# Fitting a nanobody to a plasmid stabilization protein

How can one binder satisfy both a greasy helix and a strand bearing an acidic side chain? That is the problem at this site on a plasmid stabilization system protein from Eubacterium. Nonpolar surfaces need close-fitting cover, while charged and backbone groups need partners to replace the water they lose.

All structures and binding outcomes here come from computation, and none has been measured.

Target sequence: MKSYEVIVTDAARKDIERIWRYITTELFEPDAAKTFKKRLMSEILKLGQMPARHSIYRKEPWAARGIRFFKTGHFLTFFIILESEQQVYVLRTVYEKRNLEDIWN

Starting nanobody: QVQLVESGGGSVQAGGSLRLSCAASGRDLDFYIIAWFRQAPGKERENVAVIAWFDGSTYYAESVKGRFTISRDNAKNTVYLQMNSLKPEDTAVYYCAAYDFFRAISGRASSADYWGQGTQVTVSS

Predicted structure:
Amino acid sequence: MKSYEVIVTDAARKDIERIWRYITTELFEPDAAKTFKKRLMSEILKLGQMPARHSIYRKEPWAARGIRFFKTGHFLTFFIILESEQQVYVLRTVYEKRNLEDIWN
Amino acid sequence: QVQLVESGGGSVQAGGSLRLSCAASGRDLDFYIIAWFRQAPGKERENVAVIAWFDGSTYYAESVKGRFTISRDNAKNTVYLQMNSLKPEDTAVYYCAAYDFFRAISGRASSADYWGQGTQVTVSS
């Protein structure tokens, strides 16, 4: 089984921290925030194995760039696989209904 | 800003047991994955076992599966490596390492963010 190095970009880290803060301080759901944190971190860690099991995002230009995603609750995590380096880059984690053109500048 | 201190190394006869400890200090340990590595003379460091602090999930190298157990004690901020059925081939310096979840997560020594000083394990036949 191939093992990949998983790299969480600064943009993704900031996204994730924003979501945790939102659930905790805006929704007043600290237990839900802990559950989301655990689920998301577990799913990101699992990208070290078989990351290509997740679908390519079907809209262009992201599809042509090979950007893949998975869902955790109402949030999508976008990542890319660099096969020659055996690396996975976690790019963003965003609300599922957000316009992606607004986040890829 | 994680410090790692190993202890529990020593000499033991083949078939014996040792328990290594890795005391971790620092903030937000939930964001770290802790690994044990070992380095025998003349060989590269190799990953032995891994534990993710946030959920306790584990991974083992094939050479130690069924003999070694990695575990954590959250109250003491300590990770243990229980080594049973030791063989002369397990003789090495054992290192504790930490990966910051928000940097790079792998079994590669080159990706580890923090290292302990190492503890010698010697298994005599």

Numbering runs sequentially along each chain, without an antibody numbering scheme. Initially, nanobody F31, F54 and F101 gather around target M41, while the CDR3 loop meets the strand at target E5 and V6. Each step mutates the parent sequence, meaning the best design so far, and is compared with it. Mutations are always in the nanobody.

## Step 1: A104→R and S106→G

Both original CDR3 residues rest against target E5. The variant is predicted to bind more tightly and becomes the parent sequence. R104 forms a salt bridge with target E5 and lies against I7, while G106 only grazes the strand. Charge pairing may help, but neither mutation is tested alone.

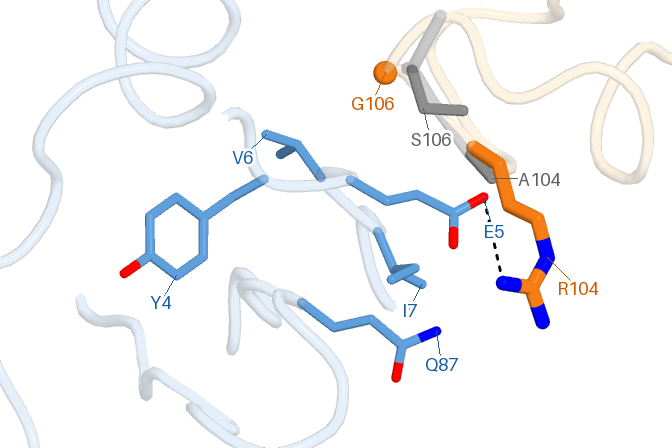
A104→R and S106→G near target E5 and I7, with old side chains gray, new ones orange and target residues blue. Only one of the repeated predictions is pictured each time, with dashes for its possible hydrogen bonds; the description keeps to bonds found in a majority of the models.

## Step 2: D30→N and F54→I

D30 now only brushes target M41, while F54 in CDR2 covers target M41, S42 and L45. This pair scores far below the parent sequence, with no reliable pose. Isoleucine may cover the helix less well than a ring, though the lost charge could also matter.

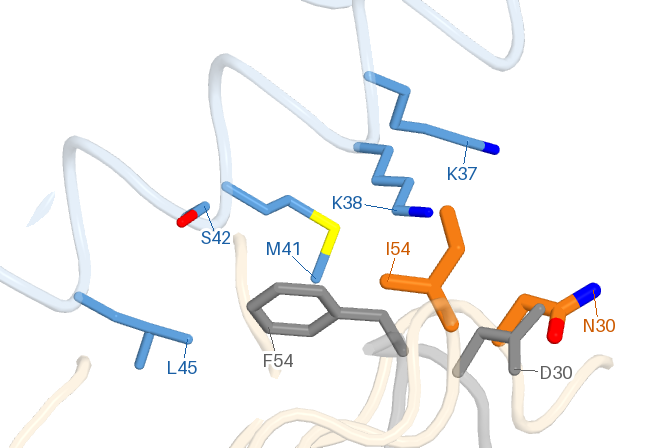
F54→I and D30→N near target K37, M41 and L45.

## Step 3: R108→V

R108 makes a salt bridge with target E5 and hydrogen-bonds to the backbone of target E85 and Q86. With valine, the nanobody is predicted to bind much more weakly and cannot be placed confidently. A short nonpolar side chain can make none of these bonds, which likely explains the drop.

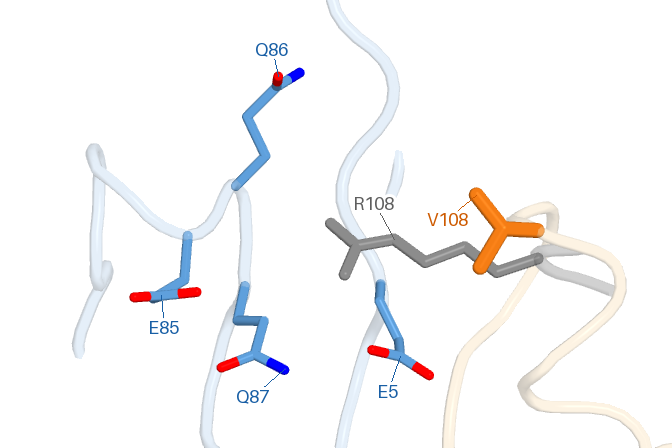
R108→V, laid onto the parent's pose, near target E5, E85 and Q86.

## Step 4: D55→G, S57→T, F102→W and R108→L

D55 hydrogen-bonds to target S42, S57 skims target L45, F102 touches target V8, R13 and W20, and R108 pairs with target E5. The variant comes out far behind in the prediction, its placement uncertain. Losing R108 again may be enough, so the other mutations cannot be judged.

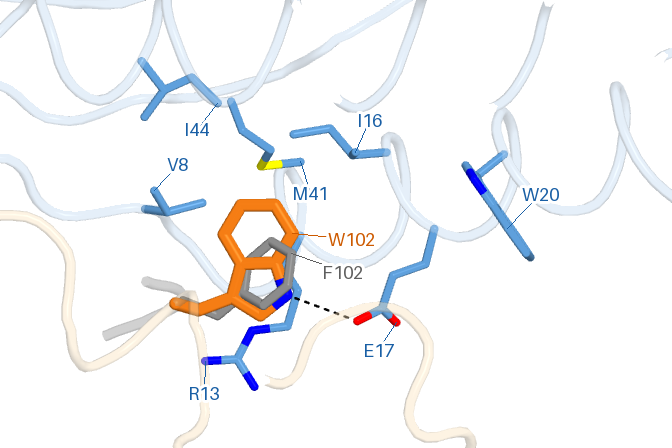
F102→W among target V8, R13, I16 and W20.

## Step 5: F54→Y

F54 lies over target M41, S42 and L45. Adding a hydroxyl to its ring ranks far worse and leaves no dependable pose. Perhaps that polar tip finds no partner, but there are no contacts to confirm this.

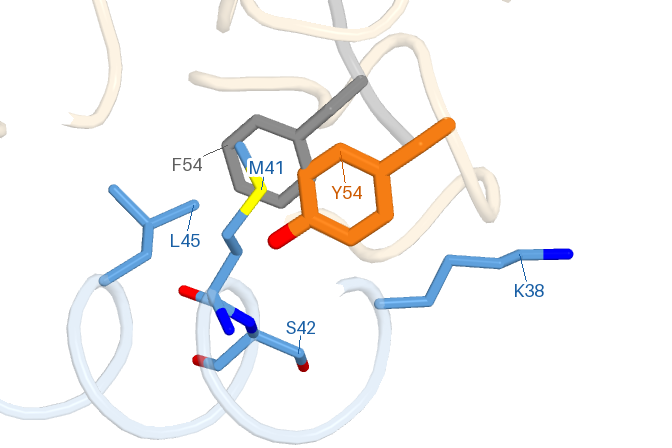
F54→Y beside target M41, S42 and L45.

## Step 6: F54→Y, F102→L and R108→W

F54 covers the helix at target M41, F102 sits against target V8, R13 and W20, and R108 bonds to target E5. The combination scores far below the parent sequence, without a credible pose. Changing 54 or 108 alone already costs heavily, so little is learned about leucine at 102.

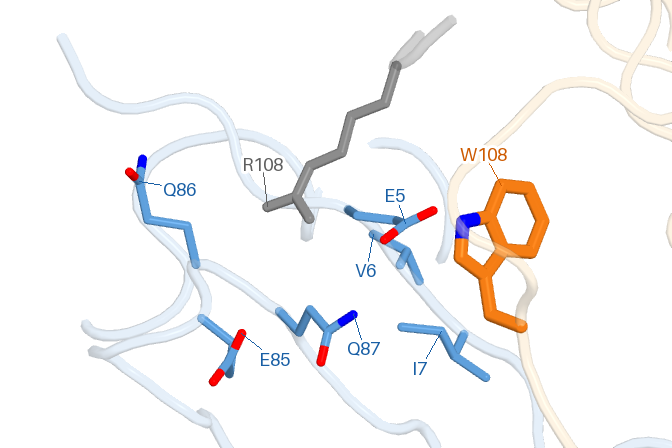
R108→W, laid onto the parent's pose, near target E5, E85 and Q86.

## Step 7: F102→N, R104→P, G106→Y and S111→R

F102 contacts target V8, R13 and W20, R104 and S111 bond to target E5, and G106 grazes the strand. The variant ranks worse and adopts a different pose. Y106 lies on target T9, D10 and R13, while N102 and P104 make only glancing contact and R111 makes no steady one. Giving up both aromatic packing and bonds to target E5 probably unseats the loop.

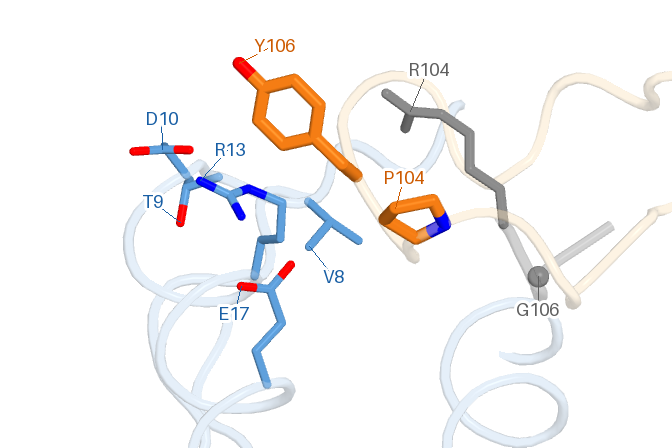
G106→Y and R104→P near target T9, D10, R13 and E17, with the old binder laid onto the new pose.

## Step 8: Y99→Q

Y99 in CDR3 has no stable contact with the target. Glutamine comes out ahead in the prediction and is kept. It makes no stable contact either, but nanobody I105 trades packing on target V6 for L45, suggesting an indirect effect on loop shape.

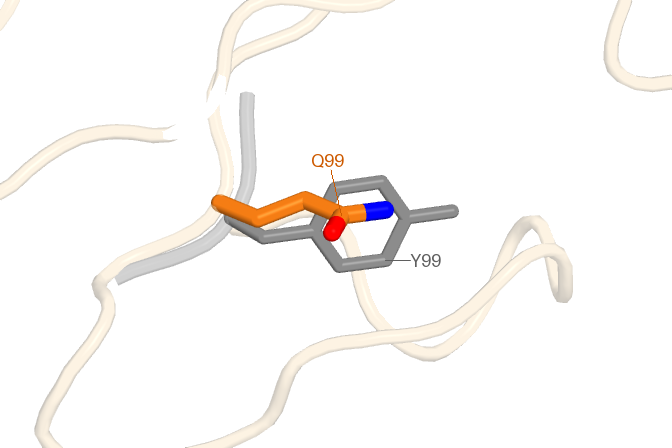
Y99→Q, with no target residue close enough to draw.

## Step 9: I105→V

I105 shares a backbone hydrogen bond with target V6 and touches target L45. The valine variant scores above the parent sequence and replaces it. Both contacts survive, and nanobody F101 now reaches target L45 too. Trimming one carbon may let the loop settle closer while keeping a β-branched residue suited to strand pairing.

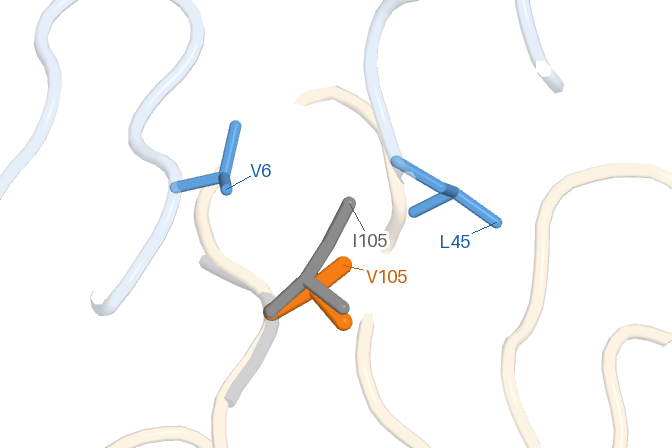
I105→V beside target V6 and L45.

## Step 10: F31→Y, F101→Y and V105→I

F31 contacts target W20, K37 and M41, F101 covers target M41, I44 and L45, and V105 pairs with target V6. Binding is predicted to be much weaker, and no clear pose emerges. Isoleucine at 105 allowed a pose earlier, so suspicion falls on the hydroxyls, especially amid the nonpolar neighbors of 101.

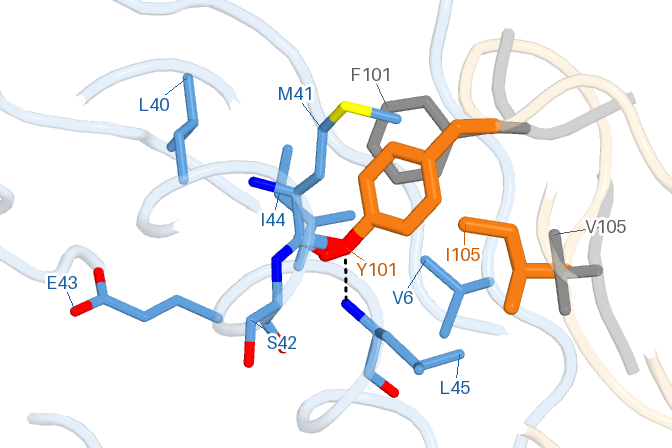
F101→Y and V105→I near target V6, M41, I44 and L45.

## Step 11: F54→W

F54 now spans target K38, M41, S42 and L45. Tryptophan ranks far worse, although a pose remains. W54 and nanobody D55 both gain hydrogen bonds to target S42, but nanobody F101 shifts from target L45 to V8, and nanobody R103 loses its backbone bond to target V8. In this sequence, the larger ring may disturb CDR3's strand pairing.

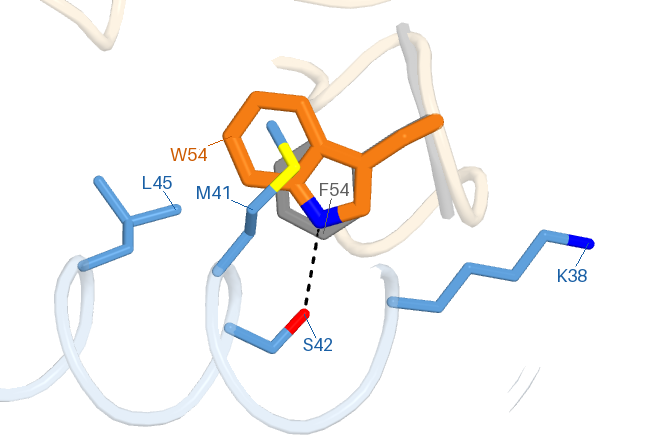
F54→W beside target K38, M41, S42 and L45.

## Step 12: F31→N

F31 in CDR1 rests on target W20, K37 and M41. Asparagine scores about level with the parent sequence and is not adopted. N31 hydrogen-bonds to target K37, while nanobody F102 moves from target W20 to K37 and M41, plausibly making up for the missing ring.

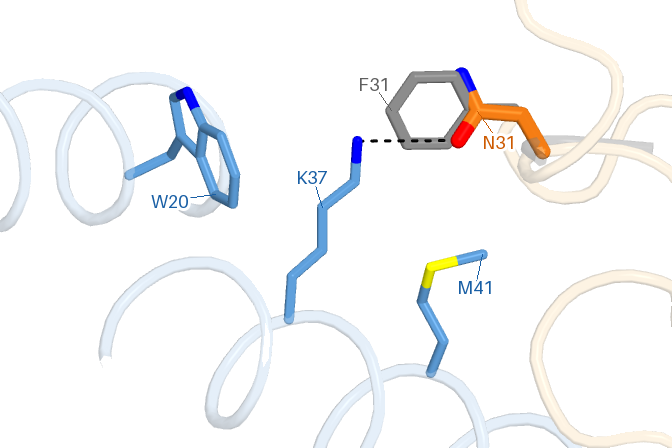
F31→N near target W20, K37 and M41.

## Step 13: F31→N, F54→W and G107→P

F31 and F54 share target M41, and G107 has no lasting target contact. Together, the mutations are predicted to bind more tightly, and all are carried forward. N31 bonds to target K37, W54 bonds to target S42, and P107 rests on target S3. This time nanobody R103 keeps its backbone bond.

Alone, N31 is neutral and W54 costly, so context matters. Proline may stiffen CDR3, or the smaller N31 may make room for repacking; the steps do not separate these possibilities.

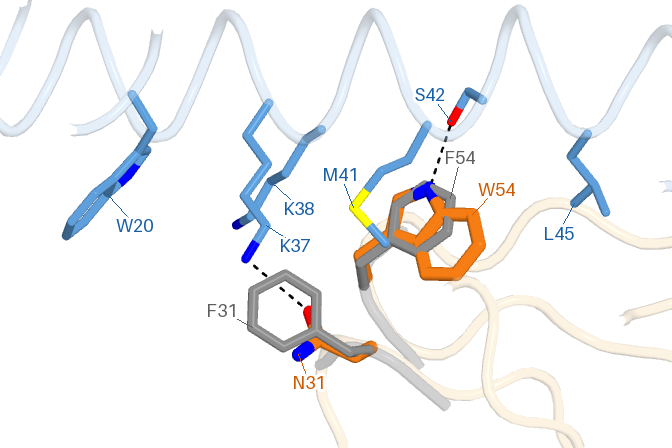
F54→W and F31→N near target K37, M41, S42 and L45.

## Step 14: G106→D

G106 lightly touches target Y4 and E5. Aspartate falls far behind in the prediction, with no trustworthy pose. Its charge may repel target E5, or the loop may need glycine's flexibility next to P107.

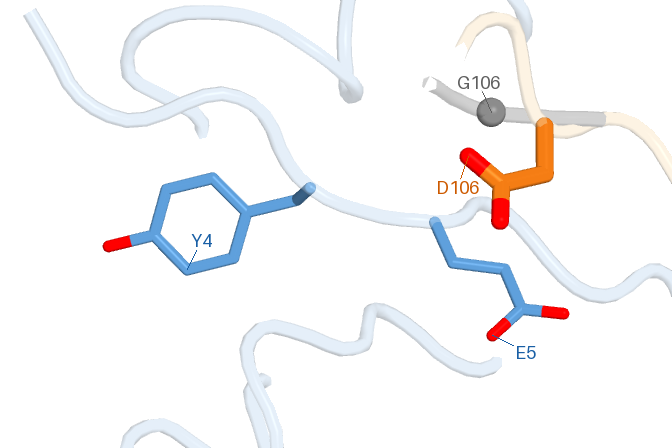
G106→D beside target Y4 and E5.

## Step 15: R104→G

R104 lies along target I7 and forms a salt bridge with target E5. Glycine ranks about the same, and the parent sequence stays. G104 just brushes target V6, and nanobody R108 exchanges its salt bridge for a backbone hydrogen bond to target E5. The arginine at 104 thus looks dispensable here, a caution against crediting it for step 1.

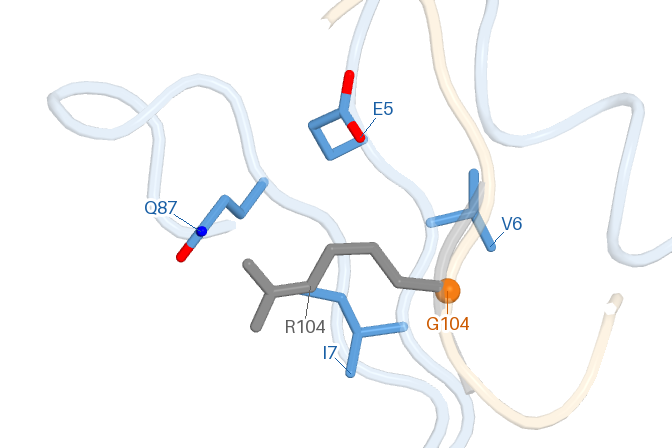
R104→G near target E5, V6 and I7.

## Step 16: I33→V, I34→M, A112→V and D113→S

Of these residues, only I33 steadily touches the target, at L45. The variant scores above the parent sequence and takes its place. V33 keeps that contact, the other three still make none, and nanobody N31 gains packing on target M41. These small changes do not clearly explain the gain or single out a mutation.

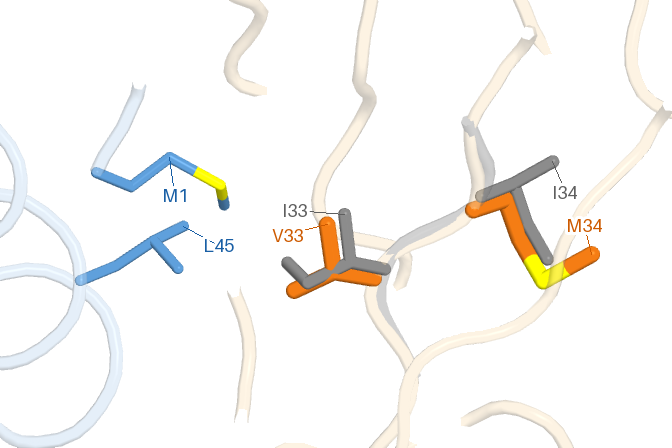
I33→V and I34→M with target M1 and L45.

## Step 17: W54→L, Y59→E, P107→Y and S111→K

W54 covers the helix and bonds to target S42, Y59 touches target Q49, P107 meets target S3, and S111 bonds to target E5. The variant ranks far worse and has no convincing pose. With contacts altered across the whole site, no single cause can be assigned.

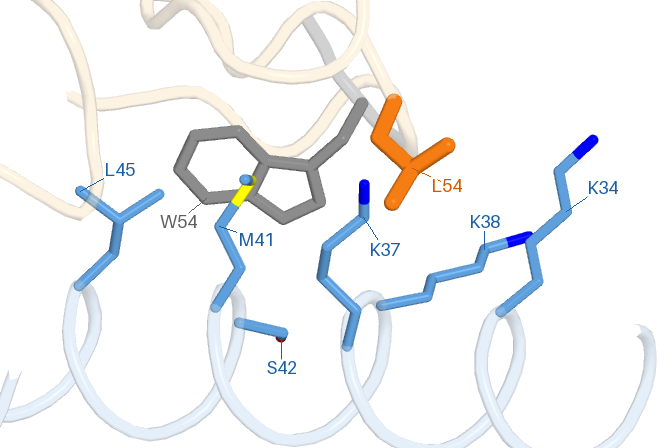
W54→L near target K38, M41, S42 and L45.

## Step 18: Y59→W, F101→M and R104→N

Y59 rests on target Q49, F101 on target V8, M41 and I44, and R104 on target E5 and I7. This variant is predicted to bind much more weakly. W59 hardly reaches target Q49, M101 exchanges target V8 for L45, and N104 hydrogen-bonds to target E5. Since 104 tolerates glycine, poorer packing at 101 or 59 is the likelier cause.

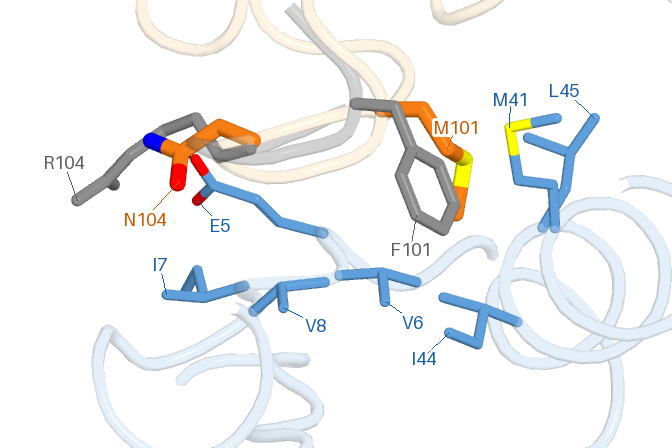
F101→M and R104→N near target E5, V8, M41 and I44.

## The resulting design

The best design comes from step 16 and also carries the mutations of steps 1, 8, 9 and 13. It is predicted to bind far more tightly than the starting nanobody, with a confidently modelled interface.

Final nanobody: QVQLVESGGGSVQAGGSLRLSCAASGRDLDNYVMAWFRQAPGKERENVAVIAWWDGSTYYAESVKGRFTISRDNAKNTVYLQMNSLKPEDTAVYYCAAQDFFRRVGPRASSVSYWGQGTQVTVSS

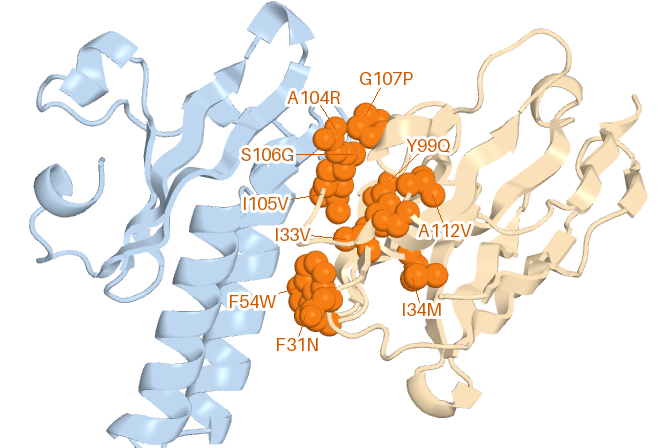
The final complex, with the target pale blue, the binder pale orange and side chains that differ from the start as orange spheres.

## What this target wants

The predictions favor aromatic cover for the patch around target M41, I44 and L45. That means phenylalanine at nanobody 101 and 102, though neither is varied alone, and phenylalanine at 54, or tryptophan when accompanied by N31 and P107. At the rim, nanobody N31 and D55 offer hydrogen bonds to target K37 and S42.

Along the strand, the predictions favor backbone pairing of nanobody 103 and 105 with target V8 and V6, and valine over isoleucine at 105. Nanobody 108 does best as arginine, reaching target E5 and the E85 backbone, whereas 104 can do without its charge. Glutamine at nanobody 99 appears to help from outside the interface.

The nanobody changes to avoid are tyrosine at 54, tryptophan there on its own, a nonpolar residue at 108, and aspartate at 106 beside the target's acidic E5.